# Reshaping a minibinder against an AraC family regulator

The starting design was an 83-residue minibinder that laid its β-strands against a mostly helical site on an AraC family transcriptional regulator from Gammaproteobacteria.

Target sequence: MVGEHYLPQPLSQVATKVGASAKTVTRIFTKETGMPYQSWRQQWRLLMAVQHLSEGKSVADTASELDFSSDSAFVSFFRQQTGETPGKYAGEGQ

Starting design: PRLYLVVVGTLSLELYERYVREIKRILKRYRGAEILVILHVPIGLEYMAMITYRARERDIERIKREFKRVVKPKDKLRVYNLS

Predicted starting complex, target first:
């Protein structure tokens, strides 16, 4: 159920499924957790990215499995969060 | 039917899995009830689920009482009307 392969649904998908606005979803989520849904989801994606890269998965596979729109988007996100490129973390000399 | 959210949370993974299972079992017994989304929210040291469902307005107070029977008083249980 929860574990290393868990990926939270995008905010837009959650909102669509429940028939509520994204604003409503994130408002209630923030009330219950202390952080906005998208911020929490990004934190989880970073943790999973580190896990995937440490297991030897490629940058491209990691970006795809964690639902990033592109390798570039993932690289920018990872660098912003950690100060390093994902390729350097994975040892491929990016 | 109306749109509702139940939030449940605990520090124990074993209790968490039991709570989610029991909430699903309870909702399946009510005509017109339907689970729309289950969001698992591990955050900090807590395991939290946010379960969005449809249920008839006439049933919601009984459903809340059944939730209270399966979730320990020390753990998080909240129900919201999203309609």
């Amino acid at each position: 159920m929860v574990g290393e392969h868990y990926l939270p649904q995008p905010l837009s998908q959650v909102a669509t499924k429940v028939g509520a606005s994204a604003k409503t979803v994130t408002r209630i989520f923030t009330k219950e957790t202390g952080m906005p849904y998208q911020s929490w989801r990004q934190q989880w994606r970073l943790l999973m990215a580190v896990q995937h890269l440490s297991e030897g998965k490629s940058v491209a596979d990691t970006a795809s499995e964690l639902d990033f729109s592109s390798d570039s988007a993932f690289v920018s996100f990872f660098r912003q969060q950690t100060g390093e490129t994902p390729g350097k973390y994975a040892g491929e000399g990016q | 039917p109306r749109l509702y959210l139940v939030v449940v949370g605990t520090l124990s993974l074993e209790l968490y899995e039991r709570y989610v299972r029991e909430i699903k079992r309870i909702l399946k017994r009510y005509r017109g009830a339907e689970i729309l989304v289950i969001l698992h929210v591990p955050i900090g040291l807590e395991y939290m689920a946010m379960i969005t469902y449809r249920a008839r307005e006439r049933d919601i107070e009984r459903i809340k009482r059944e939730f209270k029977r399966v979730v320990k008083p020390k753990d998080k249980l909240r129900v919201y009307n999203l309609s």

On the binder's second strand, Val37 and the stretch from Leu39 to Ile43 met largely nonpolar target residues, including Val18, Phe29, Tyr37 and Trp40. On its fourth strand, Lys76, Arg78 and Tyr80 gathered around the target's Glu32. All structures and outcomes here came from computation, with nothing measured by experiment.

## The first and second strands

The first swap in the binder, V41L, replaced a second-strand valine that rested against the target's Phe29 and Trp40. Predicted binding was weaker, and the starting design remained the running best. The variant could not be placed reliably on the target. Leucine branches farther from the backbone than valine, a shape that may have suited this strand position less well.

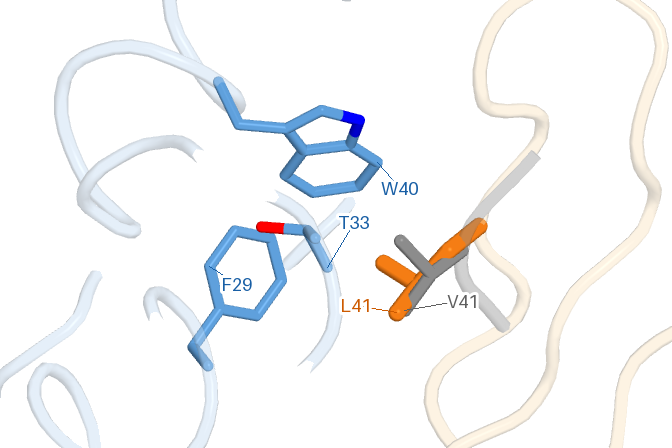
V41L beside target Phe29, Thr33 and Trp40, with the old side chain gray, the new one orange and target residues blue. Each close-up shows one of several predicted models, with close polar atoms joined by dashes; the discussion ignores those that don't recur across predictions.

L3E put an acid on the first strand, where Leu3 only grazed the target's Val18. The modelled interface was about as good as before, and the swap was not kept. Glutamate also just brushed Val18, and although contacts shifted elsewhere, the leucine had apparently contributed little.

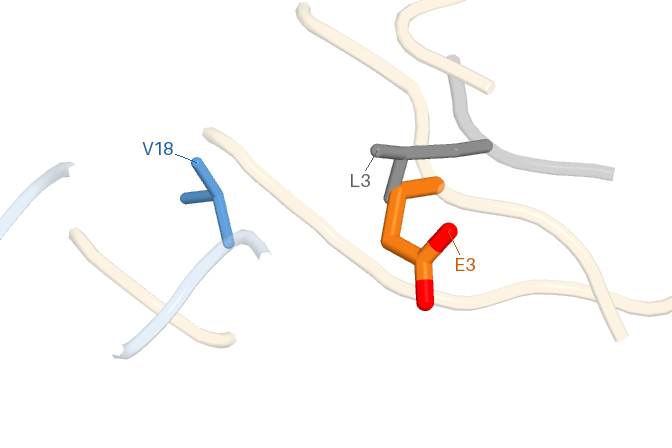
L3E next to target Val18.

L3G and L5F together changed first-strand leucines that lightly touched the target's Val18 and Ile28, respectively. The modelled interface deteriorated. No dependable binding arrangement emerged; glycine may have loosened the strand, or phenylalanine crowded its neighbours.

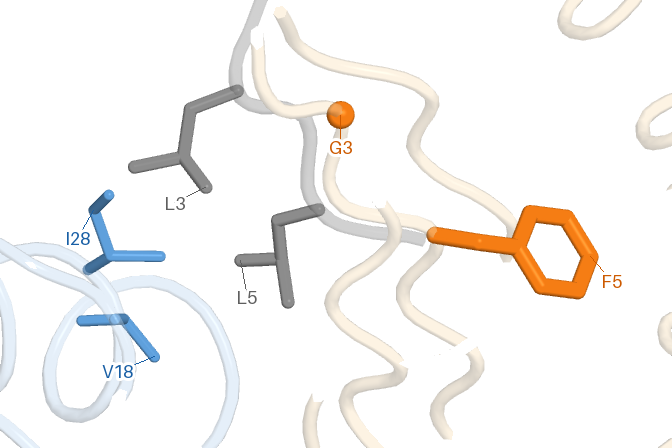
L3G and L5F laid onto the earlier design's pose, with target Val18 and Ile28.

On the second strand, L36E replaced a leucine that skimmed the target's Lys17 and Val18. Predicted binding came out weaker, and the binder's placement became uncertain. Such faint original contacts did not explain the loss.

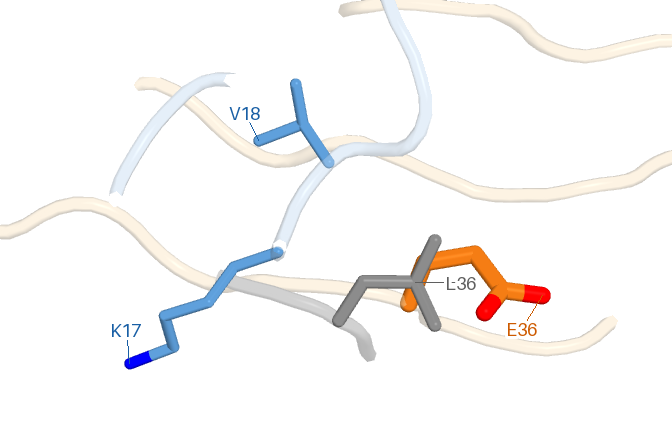
L36E near target Lys17 and Val18.

## Around the target's Glu32 and Val18

Y80H altered a fourth-strand tyrosine that leaned on the target's Glu32 and hydrogen-bonded to it. Predicted binding was essentially unchanged, so the starting design stayed. Histidine preserved both interactions, suggesting that a smaller polar ring could do the same job.

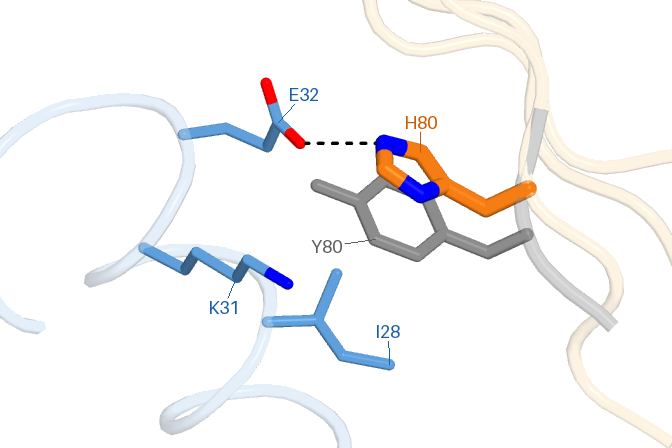
Y80H with target Ile28, Lys31 and Glu32.

L3K exchanged the binder's Leu3, in marginal contact with target Val18, for lysine. The modelled interface improved, and this variant became the running best. Lys3 formed a hydrogen bond to the backbone of Val18. Lysine can donate to a backbone carbonyl, which the leucine and glutamate side chains normally cannot, and this probably made the difference.

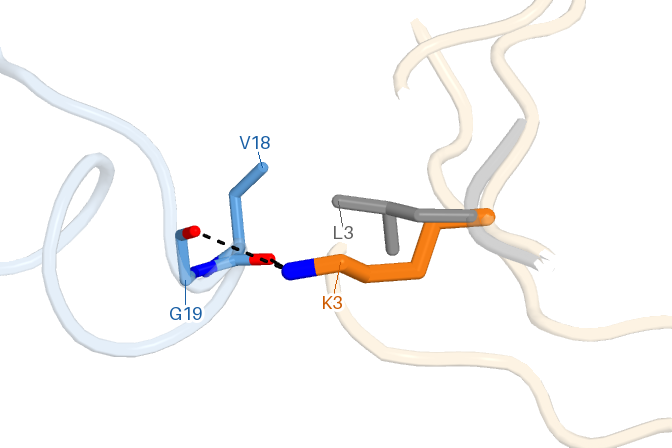
L3K beside target Val18 and Gly19.

R78Q replaced the fourth-strand arginine that formed a salt bridge with the target's Glu32. Predicted binding was weaker than for the running best. The shorter, neutral glutamine hardly reached the acid, so the missing charge pair was the likely cause.

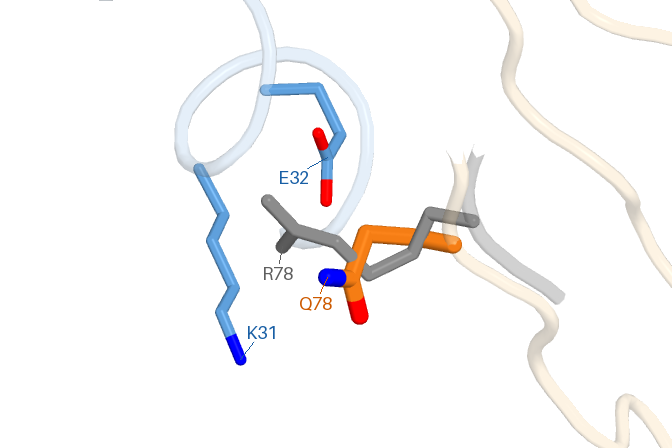
R78Q facing target Lys31 and Glu32.

## The second and fourth strands

I38A and L39G trimmed adjacent second-strand residues: Ile38 had no consistent target contact, while Leu39 lay against the target's Phe29 and Tyr37. The modelled interface deteriorated sharply, leaving no trustworthy model of the complex. Lost nonpolar packing or a more flexible strand could have been responsible, and neither swap was tested alone.

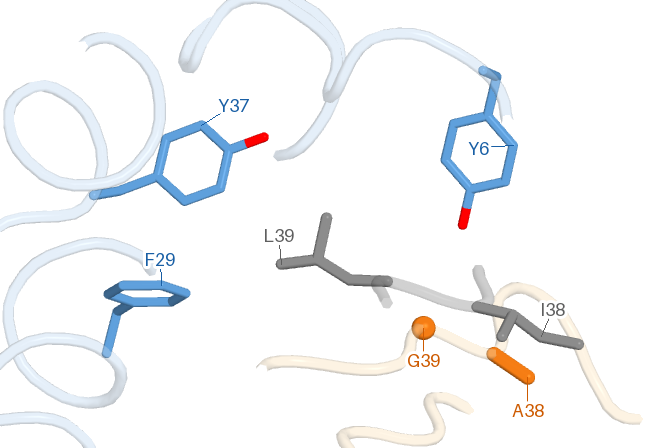
I38A and L39G with target Tyr6, Phe29 and Tyr37.

V37L came paired with Y80Q. The binder's Val37 had touched target Lys17 and Val18, while its Tyr80 had contacted target Ile28 and Glu32, hydrogen-bonding to the latter. Predicted binding was stronger, and both swaps joined L3K in the running best.

Leu37 kept the valine's contacts and also reached target Val14, and Gln80 retained the hydrogen bond without the ring's packing. Around target Glu32, the binder's Met50 gained contact, while its Met48 lost packing and its Lys76 lost a salt bridge and a hydrogen bond. Fuller nonpolar packing by Leu37 was a plausible benefit, but the credit could not be assigned to either swap.

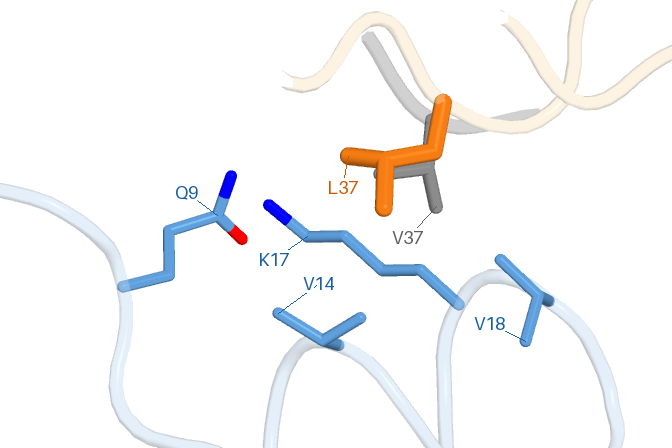
V37L among target Gln9, Val14, Lys17 and Val18.

R78Y removed a binder arginine that both pressed against and salt-bridged the target's Glu32, but also lay near the positively charged target Lys31. The modelled interface deteriorated. Tyrosine kept only the packing, and the binder's Gln80 lost its hydrogen bond to Glu32. As with glutamine, losing the salt bridge seemed to outweigh any relief from repulsion.

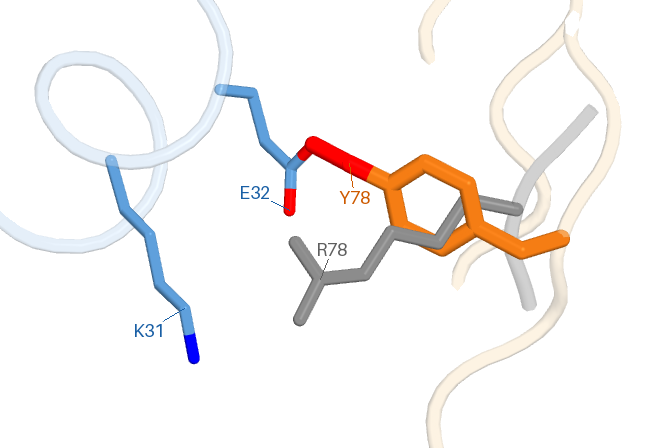
R78Y beside target Lys31 and Glu32.

## Across the face of the sheet

V7I and M50E changed the first and third strands, where Val7 touched the target's Glu32 and Met50 lay against its Phe29 and Glu32. Predicted binding was far weaker, with no reliable placement of the binder. A new acid between an aromatic ring and another acid was probably unfavorable, though the bulkier Ile7 may have contributed.

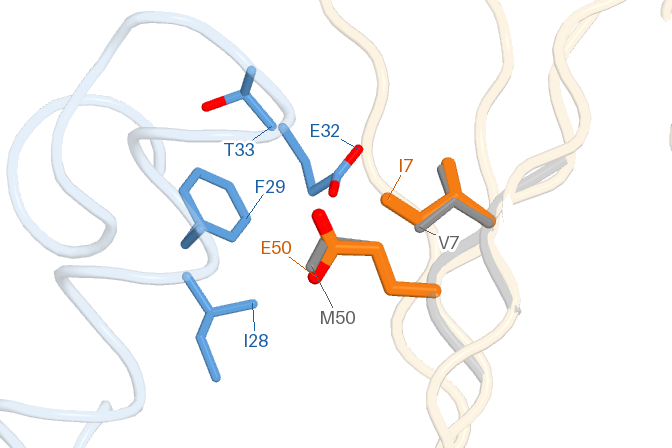
V7I and M50E laid onto the earlier design's pose, with target Ile28, Phe29, Glu32 and Thr33.

V41I enlarged the binder valine seated against the target's Phe29 and Trp40. The modelled interface held level, and valine was retained. Isoleucine kept both contacts and added target Thr33. Unlike leucine, it shares valine's branching at the β-carbon, which may explain why it was tolerated.

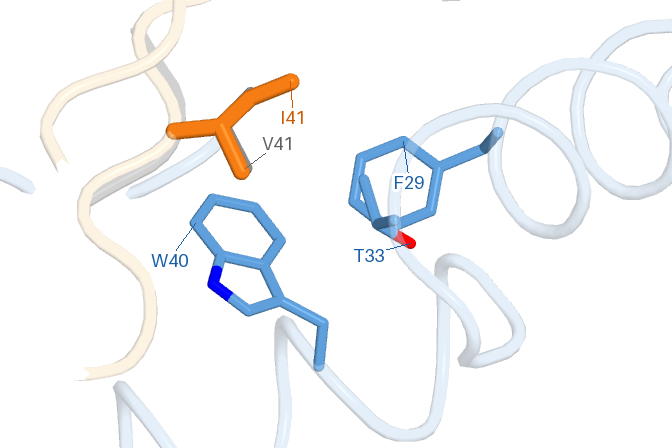
V41I against target Phe29, Thr33 and Trp40.

T10S was combined with H40N. First-strand Thr10 had no persistent contact with the target, whereas second-strand His40 touched the target's Met1, Val2 and Tyr6 and made a backbone hydrogen bond to Tyr6. This variant had weaker predicted binding. Ser10 stayed out of contact, Asn40 kept only the Tyr6 interactions, and the binder's Tyr16 lost touch with target Val2. Thinner packing on the target's N-terminal residues was the likeliest explanation, although the swaps were not separated.

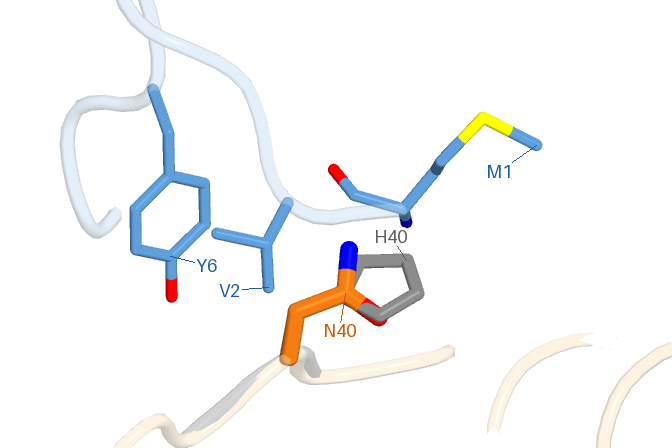
H40N with target Met1, Val2 and Tyr6.

L5V and L37R replaced two binder leucines, the first brushing target Ile28 and the second nestled against target Val14, Lys17 and Val18. A large deterioration of the modelled interface followed, and the complex could not be predicted with confidence. Arginine plausibly fitted poorly on a nonpolar patch beside a lysine, but this pair alone could not establish that.

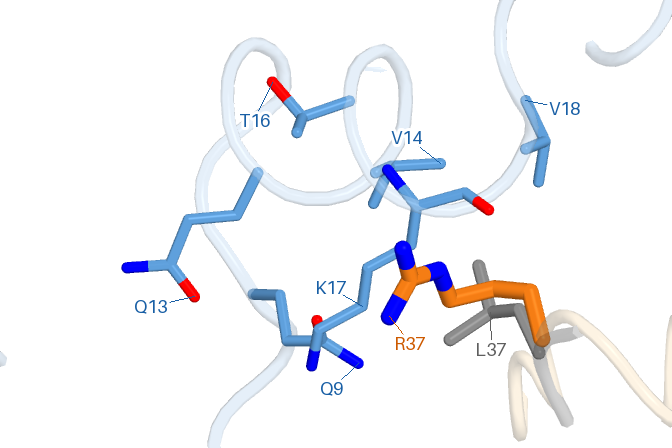
L37R laid onto the earlier design's pose, with target Gln9, Gln13, Val14, Thr16, Lys17 and Val18.

M48S shortened a third-strand methionine that by then only grazed the target's Glu32 and Thr33. Predicted binding became weaker. Serine made no lasting target contact, and the binder's Ile43 lost its packing on target Met35, so the methionine may have helped position a neighbour.

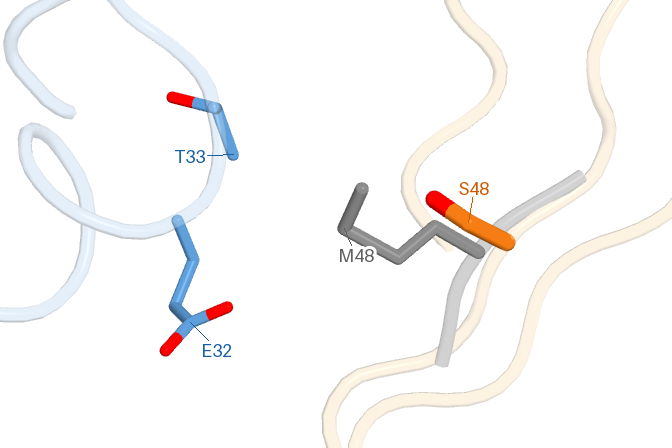
M48S near target Glu32 and Thr33.

## The first helix and second strand

K24E reversed a charge on the binder's first helix, where Lys24 had no regular contact with the target. The modelled interface improved, and the swap was carried into the running best. Glu24 likewise stayed out of contact. Elsewhere, the binder's Pro42 gained packing on target Trp40 and its Tyr16 lost packing on target Val2, but these shifts offered no clear explanation.

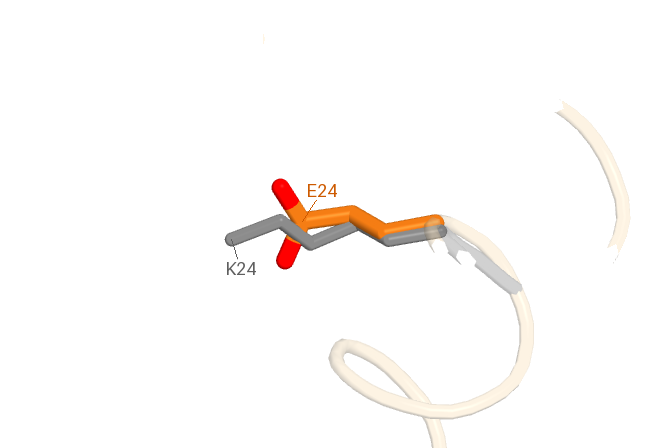
K24E, with no target residue close enough to be drawn.

L37R, by itself, replaced the binder leucine lying against the target's Val14, Lys17 and Val18. Predicted binding was much weaker, and the binder had no dependable position. Arginine was thus enough to cause a large loss without L5V, probably because its long, positive side chain suited neither the valines nor the lysine.

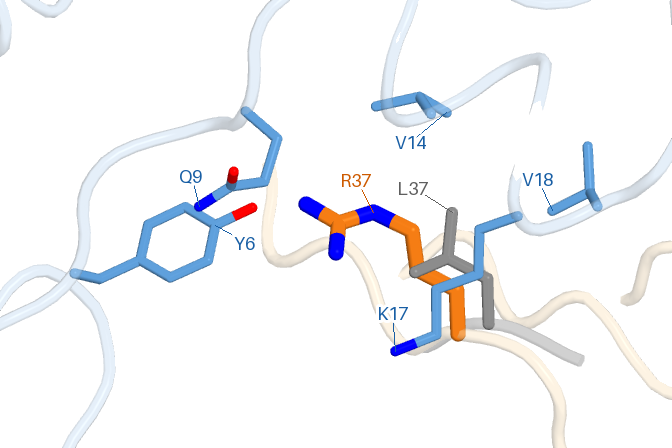
L37R with target Tyr6, Gln9, Val14, Lys17 and Val18.

## The whole interface

The best design overall carried L3K, K24E, V37L and Y80Q. Its predicted binding was far stronger than that of the starting design, and its interface was modelled with confidence.

Final design: PRKYLVVVGTLSLELYERYVREIERILKRYRGAEILLILHVPIGLEYMAMITYRARERDIERIKREFKRVVKPKDKLRVQNLS

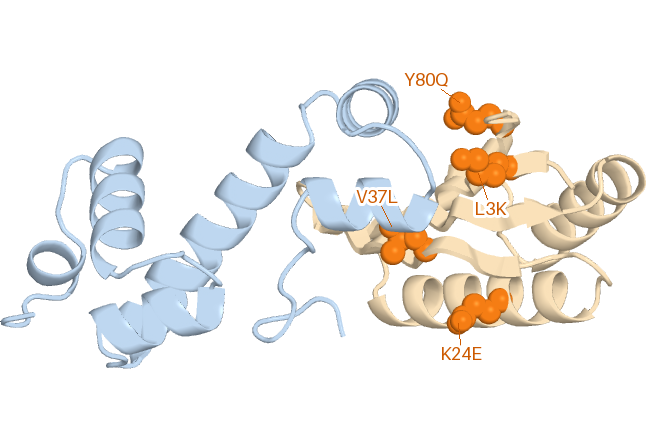
The final complex, with the target pale blue, the binder pale orange and side chains that differ from the start as orange spheres.

The predictions favored a binder with a largely nonpolar second strand: leucine at 37 against the target's Val14, Lys17 and Val18, leucine at 39 against its Phe29 and Tyr37, and β-branched valine or isoleucine at 41 against its Phe29 and Trp40. The binder's His40 and the unvaried Pro42 added packing and backbone hydrogen bonds to target Tyr6 and Trp40, respectively, with methionines at 48 and 50 alongside. The evidence for positions 39, 40 and 50, and for leucine over valine at 37, came only from paired swaps.

Around that core, the predictions favored lysine at binder position 3 to reach the backbone of target Val18 and Gly19, arginine at 78 to pair with target Glu32, and a hydrogen-bond donor at 80 for the same acid. Glutamate at 24 helped for unclear reasons. They argued against arginine at 37, leucine at 41, glutamate at 36, serine at 48 and a neutral residue at 78, and, less certainly, against glycine in the strands or an acid at 50.